# Mutations in an antibody Fv directed at SH3 domain-binding glutamic acid-rich-like protein

The target is an SH3 domain-binding glutamic acid-rich-like protein from Acanthomorphata, the spiny-rayed fishes. The site combines helical surface with adjoining loops.

Target sequence: MVIKVYIASSSGSVAVKKHQQEVVGFLEANRISFQEVDITMLEEQRLWMYRNIPQDRQPEKGNPLPPQIFNEDHYCGDYEDFFQSKENNTVFAFLGLSSQTSVKDSES

Starting Fv: VH: EVHLLESGGNLVQPGGSLRLSCAASGFTLSDDTMSWVRQAPGKGLEWVSGVIGDSGRTDYADAVKGRFTITRDNSKNTLYLQMNSLRAEDTAIYYCAKFDFFFADDDDHSWGQGTLVTVSS VL: DIQMTQSPSSLSASVGDRVTITCQASQDIVLLLAWYQQKPGKAPELRIYDADNLHTGVPSRFSGSGSGTDFTFTISSLQPEDIATYYCQQGLSLPLTFGPGTKVDIK

Co-folded model of the target and the binder:
Amino acid sequence: MVIKVYIASSSGSVAVKKHQQEVVGFLEANRISFQEVDITMLEEQRLWMYRNIPQDRQPEKGNPLPPQIFNEDHYCGDYEDFFQSKENNTVFAFLGLSSQTSVKDSES
Amino acid sequence: EVHLLESGGNLVQPGGSLRLSCAASGFTLSDDTMSWVRQAPGKGLEWVSGVIGDSGRTDYADAVKGRFTITRDNSKNTLYLQMNSLRAEDTAIYYCAKFDFFFADDDDHSWGQGTLVTVSS
Amino acid sequence: DIQMTQSPSSLSASVGDRVTITCQASQDIVLLLAWYQQKPGKAPELRIYDADNLHTGVPSRFSGSGSGTDFTFTISSLQPEDIATYYCQQGLSLPLTFGPGTKVDIK
Repeated sequence: MVIKVYIASSSGSVAVKKHQQEVVGFLEANRISFQEVDITMLEEQRLWMYRNIPQDRQPEKGNPLPPQIFNEDHYCGDYEDFFQSKENNTVFAFLGLSSQTSVKDSES
Repeated sequence: EVHLLESGGNLVQPGGSLRLSCAASGFTLSDDTMSWVRQAPGKGLEWVSGVIGDSGRTDYADAVKGRFTITRDNSKNTLYLQMNSLRAEDTAIYYCAKFDFFFADDDDHSWGQGTLVTVSS
Repeated sequence: DIQMTQSPSSLSASVGDRVTITCQASQDIVLLLAWYQQKPGKAPELRIYDADNLHTGVPSRFSGSGSGTDFTFTISSLQPEDIATYYCQQGLSLPLTFGPGTKVDIK
């Protein structure tokens, strides 16, 4: 399973840069394996990102802004979704990762 | 406040060279994506060249590849366009512009007033 | 390269009229489209970004719509200060490309 964080290194927005850094920094600090996808010069990856965010999770107006978080091809969410998962202590569920790496097979 | 001021436009002969400057204030130029956009007299807008903020990666329109070079001098907060082997069709007002290529943000757009380059044969 | 077209190339309308300009991209650009206003002798000014977001300070009579390849720019009630040439611009891929422009005049 590969967590992908779509970012734009070209963004002049302070907010976008801050949000990207917060997501990446959190994943690094928690030793969660992930890949940054810098979509600034990667047209096919930008298009894939826009097409693979579910329609009901698209903004009312304009384009979704980085960062955008996927687990393989499964859409996890944007910065606000990530922030909420952090506040609720549900980040692993948000990422579609098992927080239970220990085997519970004593019942098997 | 973001401000961009172009200079260096002049009359040159075909085959000549010219360097345009864009002095930036109100932001750190090396952090932002910058472009040169030109407009021939009575014509529309044409993107010429750009540089990506953090990476410094550059790109050019086909019409100017190999002849124009975009550079930055971060110590002077200034963007340059070196134009070599100038042709009559390069005659235009050249604008310096600050905007993200791909991810619009309401506060990330600024254009200079332009500087006129005339290539007379 | 992504080619952009606009219709009409020019128009004349009366103050208060609804004005509609269309822009077409040669491929799907999602919502990555901007509209600029350029008055004679001036630099272009952003009016709409991401197809339908108004730039700060732009009067509410301006609007944008569309997605994919077909986009519309509307001035709901034309004012004398809206005399300008309007350009669309795609923001999906380099080189960035503009439409040929639509000149708007008052009758």

Numbering is sequential along each chain. Binder residues carry the prefix VH or VL, and all others belong to the target. Initially, VH faces the A8–S13 loop, K17, I39–M41, R46 and P66, while VL lies mainly against the E43–R51 helix and the K61–N63 loop.

All structures, and all judgments of whether binding rises, falls or holds, come from computation rather than experiment. Each variant is built on and compared with the template, the best design up to that point.

## VL S93R

VL S93, in CDR-L3, rests against E43. With arginine here, predicted binding is essentially unchanged, and the template stays. The new side chain forms a salt bridge with E43, but VL L32 loses contact with N63. Pairing charges may yield little when both must give up favorable contact with water.

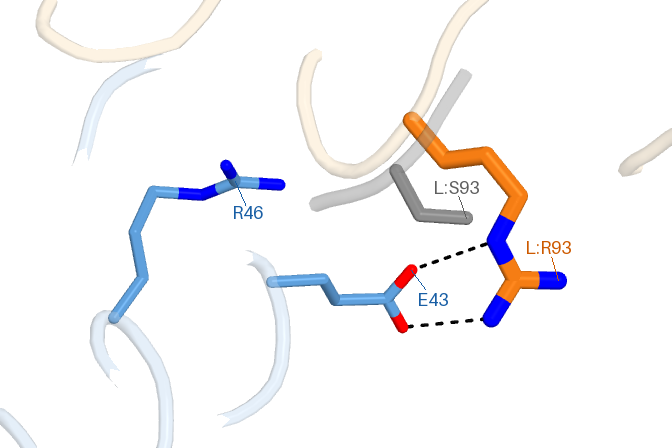
VL S93R beside E43 and R46, with the old side chain in gray, the new one in orange and target residues in blue. Throughout, dashed lines are the polar contacts of just the one model drawn; the description keeps to bonds found in a majority of the models.

## VH D59W

VH D59, in CDR-H2, makes no persistent target contact. The tryptophan variant is predicted to bind about as well and is set aside. Its ring lies against M41, while VH D32 gains a salt bridge with K17 and VH F103 reaches Y50. These contacts do not explain the lack of benefit.

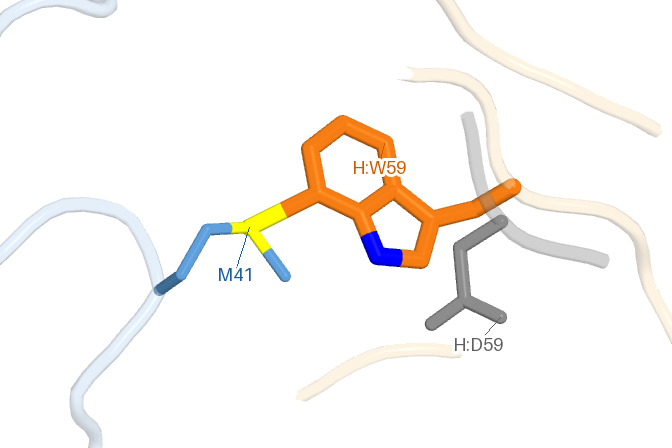
VH D59W with target M41.

## VH D31E

VH D31, in CDR-H1, hydrogen bonds to K17 through its backbone. Lengthening it to glutamate is predicted to be neutral, so aspartate stays. VH E31 only grazes K17, suggesting that the original bond contributes little.

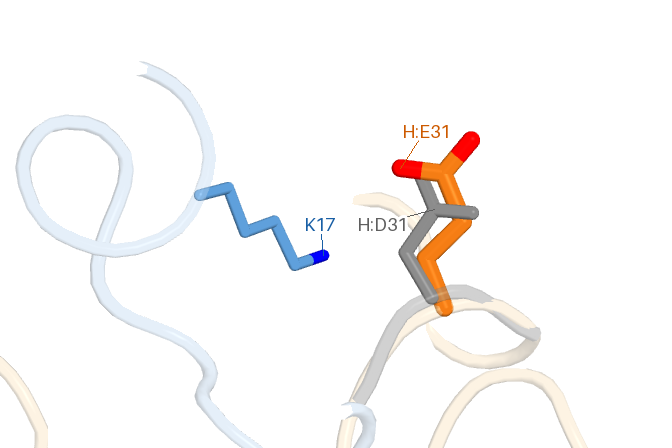
VH D31E with target K17.

## VL D50N

VL D50, in CDR-L2, sits against G62 and N63 and hydrogen bonds to N63. Asparagine is expected to preserve binding, and the template is unchanged. It touches both residues and bonds instead to the G62 backbone, while the contacts of VH F103 with R46 and VL L31 with G62 lapse. A polar group of this size appears sufficient, charged or not.

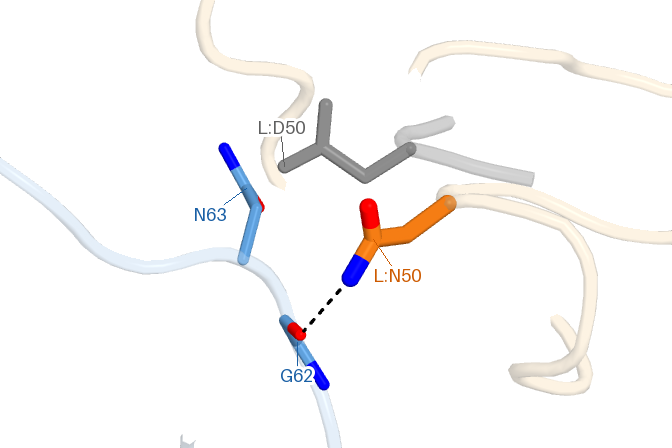
VL D50N with target G62 and N63.

## VH D105T

VH D105, in CDR-H3, contacts and hydrogen bonds to S13. The threonine variant is predicted to bind more tightly and becomes the template. VH T105 gives up that bond but touches both S13 and L65. Elsewhere, VH D32 pairs with K17, VH D108 bonds to the G12 backbone, and VL V30 leaves Y50. A neutral, methyl-bearing side chain probably suits the nonpolar L65 better than a carboxylate does.

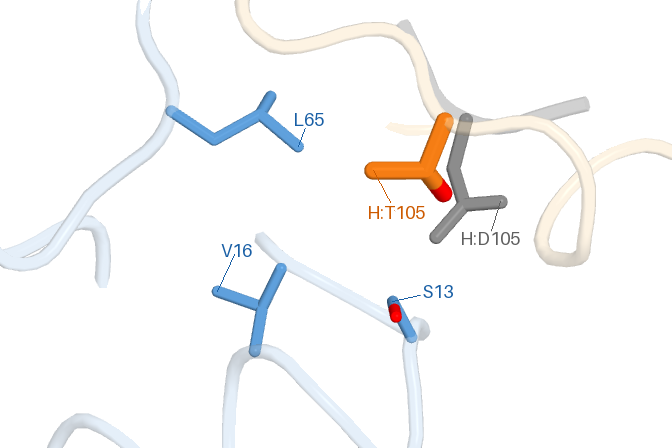
VH D105T with target S13, V16 and L65.

## VL G91Y

VL G91, in CDR-L3, has no lasting contact with the target. Tyrosine brings a large predicted gain and is carried forward.

It too makes no steady target contact, but the surrounding interface shifts. VH D100 trades a hydrogen bond with S10 for one with the G12 backbone, and VH F103 meets S11. The VH D32 salt bridge and the contact of VH I52 with M41 disappear. The ring may fill space within the Fv and brace CDR-H3, although the contacts alone cannot establish this.

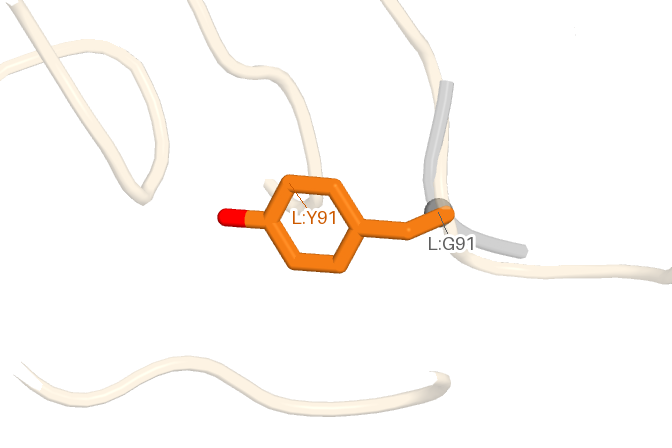
VL G91Y, with no target residue near enough to be drawn.

## VH R57F

VH R57, in CDR-H2, lies against M41 and hydrogen bonds to the T40 backbone in this template. Phenylalanine leaves predicted binding about level and is not adopted. It retains only the M41 contact, so nonpolar surface against the methionine may be all this position needs to supply.

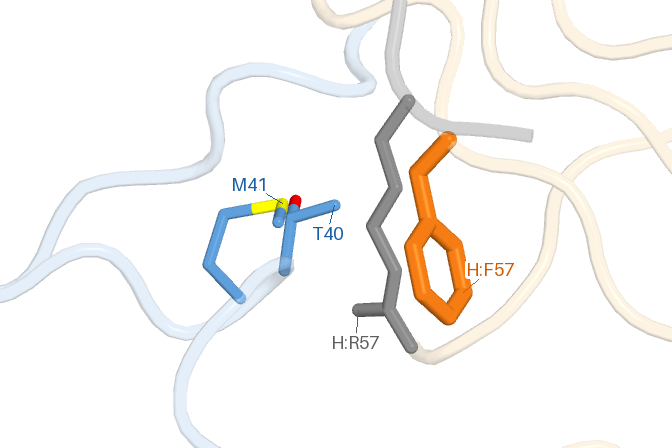
VH R57F with target T40 and M41.

## VH D31W

VH D31 still bonds to K17 through its backbone. Tryptophan makes no appreciable difference to predicted binding, and the template stands. The ring merely brushes S11 and K17. Together with the glutamate result, this suggests a peripheral position that tolerates changes in size and charge.

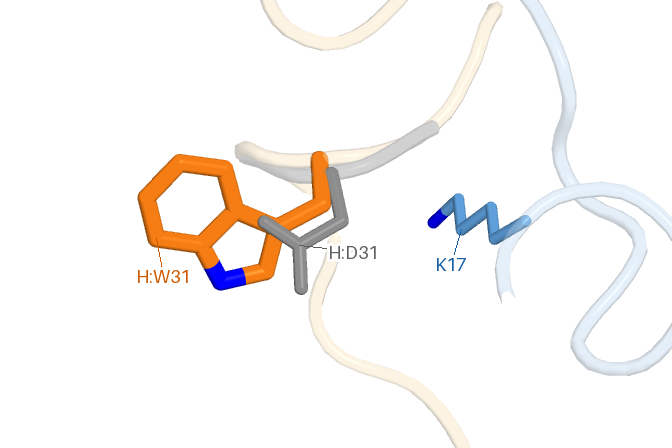
VH D31W with target K17.

## VH D100N

VH D100, in CDR-H3, touches S11 and hydrogen bonds to the G12 backbone. The asparagine variant is expected to be a comparable binder and is not retained. VH N100 scarcely reaches G12, and VH T33 loses its bond to the S10 backbone. These bonds therefore seem dispensable, which argues against crediting the VH D100 bond alone for the effect of VL G91Y.

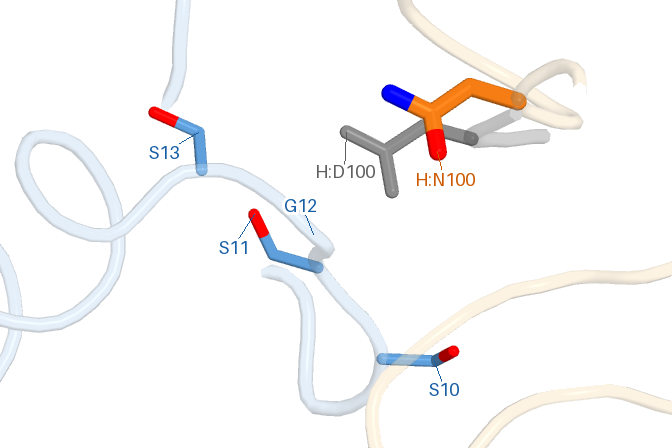
VH D100N with target S10, S11, G12 and S13.

## VL L31S

VL L31, in CDR-L1, presses against G62 and N63, and its backbone hydrogen bonds to N63. Serine is predicted to improve binding and enters the template. The backbone bond survives without the leucine's packing, and VH F103 gains contact with L65. A branched hydrophobic side chain may be a poor match for this polar loop.

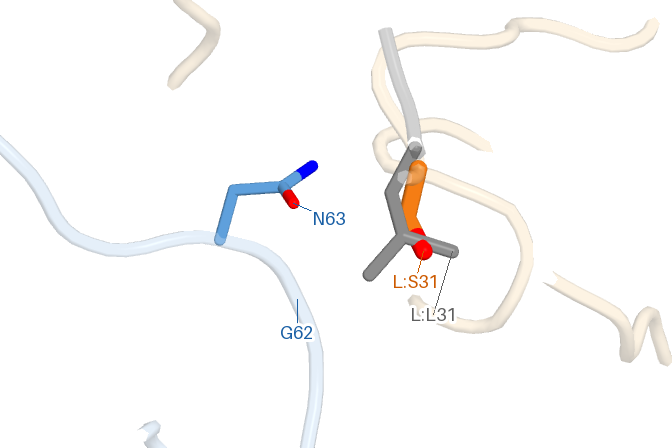
VL L31S with target G62 and N63.

## VH D32Y

VH D32, in CDR-H1, makes only glancing contact with G12. The tyrosine variant is predicted to bind much more weakly and is discarded.

The ring settles against G12, and CDR-H3 rearranges. VH F102 loses its T40 contact and its backbone bond to Y50, moving onto A8 and P66, while VH F103 leaves A8. VL S93 also gains contact with E43. The displaced phenylalanines plausibly account for the predicted loss in this model.

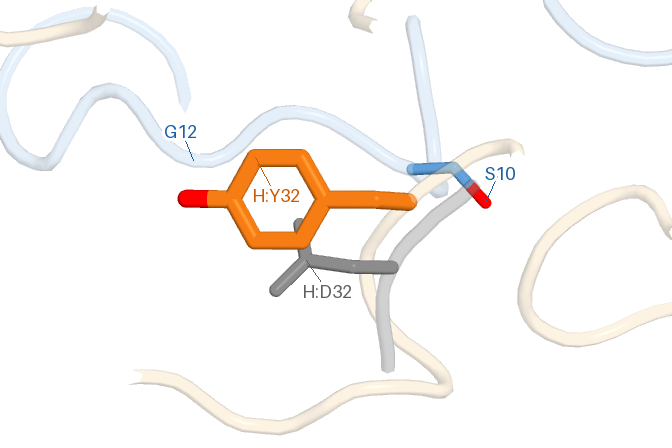
VH D32Y with target S10 and G12, the old binder superimposed on the new pose.

## VL S31K

VL S31 holds N63 through a backbone hydrogen bond. With lysine, the Fv is expected to be a stronger binder, and this variant becomes the template. VL K31 keeps the bond and restores contact with G62. Lysine may combine the packing that leucine offered with a polar tip better suited to the loop. E60 is nearby, but no salt bridge is seen.

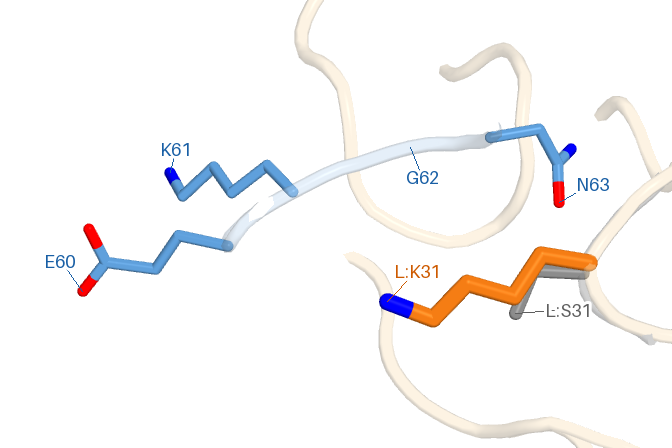
VL S31K with target E60, K61, G62 and N63.

## VH F103M

VH F103, in CDR-H3, nestles among A8, S11, V16 and P66. Methionine is predicted to impair binding, so phenylalanine is kept.

VH M103 makes only marginal contact with L65. VH F102 shifts from T40 and R46 to A8 and P66, VH F101 meets R46, and VH D100 loses its bond to G12. A rigid aromatic ring probably fills this largely nonpolar patch better than a flexible chain.

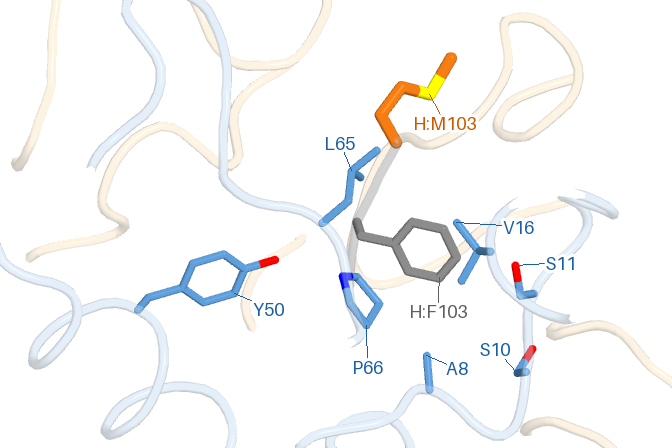
VH F103M with target A8, S10, S11, V16, Y50, L65 and P66.

## VL D50Q

VL D50 again contacts G62 and N63, with a hydrogen bond to the latter. Glutamine gives a large predicted loss and is rejected. It touches G62 and bonds to the N63 backbone, but no longer packs against N63. VH T105 also leaves L65, and VL D28 loses its backbone bond to R51. Since asparagine was tolerated on an earlier template, the extra length is a likelier cause than the missing charge.

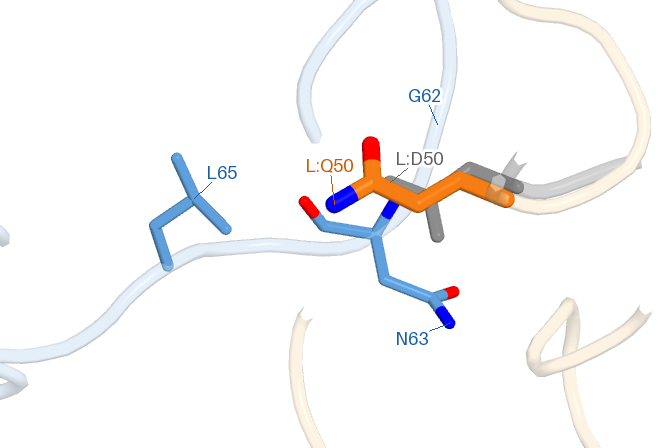
VL D50Q with target G62, N63 and L65.

## VH R57Y

In the current template, VH R57 simply rests on M41. Tyrosine is predicted neither to help nor to harm binding, and arginine remains. The ring keeps the M41 contact, while VL D28 loses its backbone bond to R51. As with phenylalanine, an aromatic ring seems to offer no advantage over the arginine's long chain.

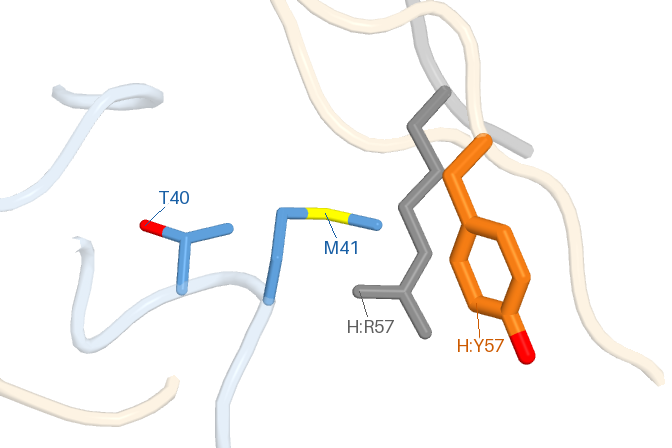
VH R57Y with target T40 and M41.

## VH D32Y with VL K31

VH D32, still just skimming G12, is changed to tyrosine on the lysine-bearing template. Here predicted binding is about the same, and the template is retained.

The ring again meets G12. VH D31 gains a salt bridge with K17, while VH D100 loses its bond to G12 and VL K31 its G62 contact. Both CDR-H3 phenylalanines keep their contacts, suggesting that the earlier penalty reflected their rearrangement, which tyrosine does not always cause. Whether VL K31 prevents it is unclear.

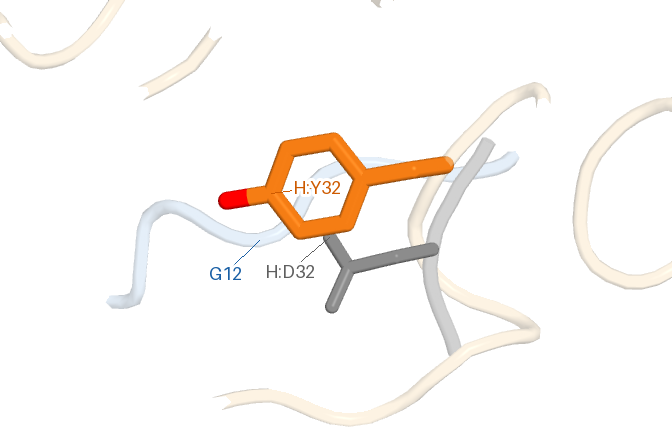
VH D32Y with target G12, the old binder overlaid on the new pose.

## The best design

The best design carries VH D105T + VL G91Y + VL L31K, the last reached by way of serine. It is predicted to bind far better than the starting Fv, with a confidently modelled interface.

Final Fv: VH: EVHLLESGGNLVQPGGSLRLSCAASGFTLSDDTMSWVRQAPGKGLEWVSGVIGDSGRTDYADAVKGRFTITRDNSKNTLYLQMNSLRAEDTAIYYCAKFDFFFATDDDHSWGQGTLVTVSS VL: DIQMTQSPSSLSASVGDRVTITCQASQDIVKLLAWYQQKPGKAPELRIYDADNLHTGVPSRFSGSGSGTDFTFTISSLQPEDIATYYCQQYLSLPLTFGPGTKVDIK

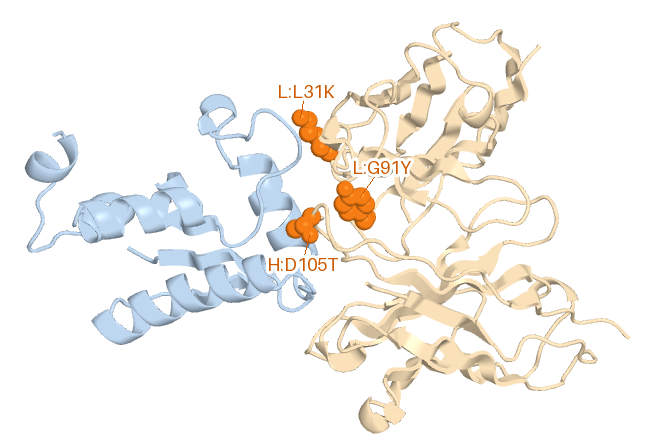
The final complex, with the target in pale blue, the binder in pale orange and side chains that differ from the start as orange spheres.

## What the target wants from a binder

The predictions favor an interface centered on CDR-H3, with an aromatic ring at VH 103 against A8, S11, V16 and P66, and a small neutral residue at VH 105 beside L65. VH F102 lies on T40 and R46, though it was never mutated. Tyrosine is strongly preferred to glycine at VL 91, apparently for indirect support.

Along the K61–N63 loop, the models favor lysine over serine or leucine at VL 31, and a short polar residue, aspartate or asparagine, at VL 50. The helix is held by untested contacts, including VL D28 with R51, VL V30 and VL L32 with Y50, and VL L92 with R46 and L47.

The predictions weigh against methionine at VH 103 and glutamine at VL 50. Tyrosine at VH 32 is neutral at best. Aromatic rings beside M41, larger residues at VH 31 and a salt bridge to E43 bring no predicted gain.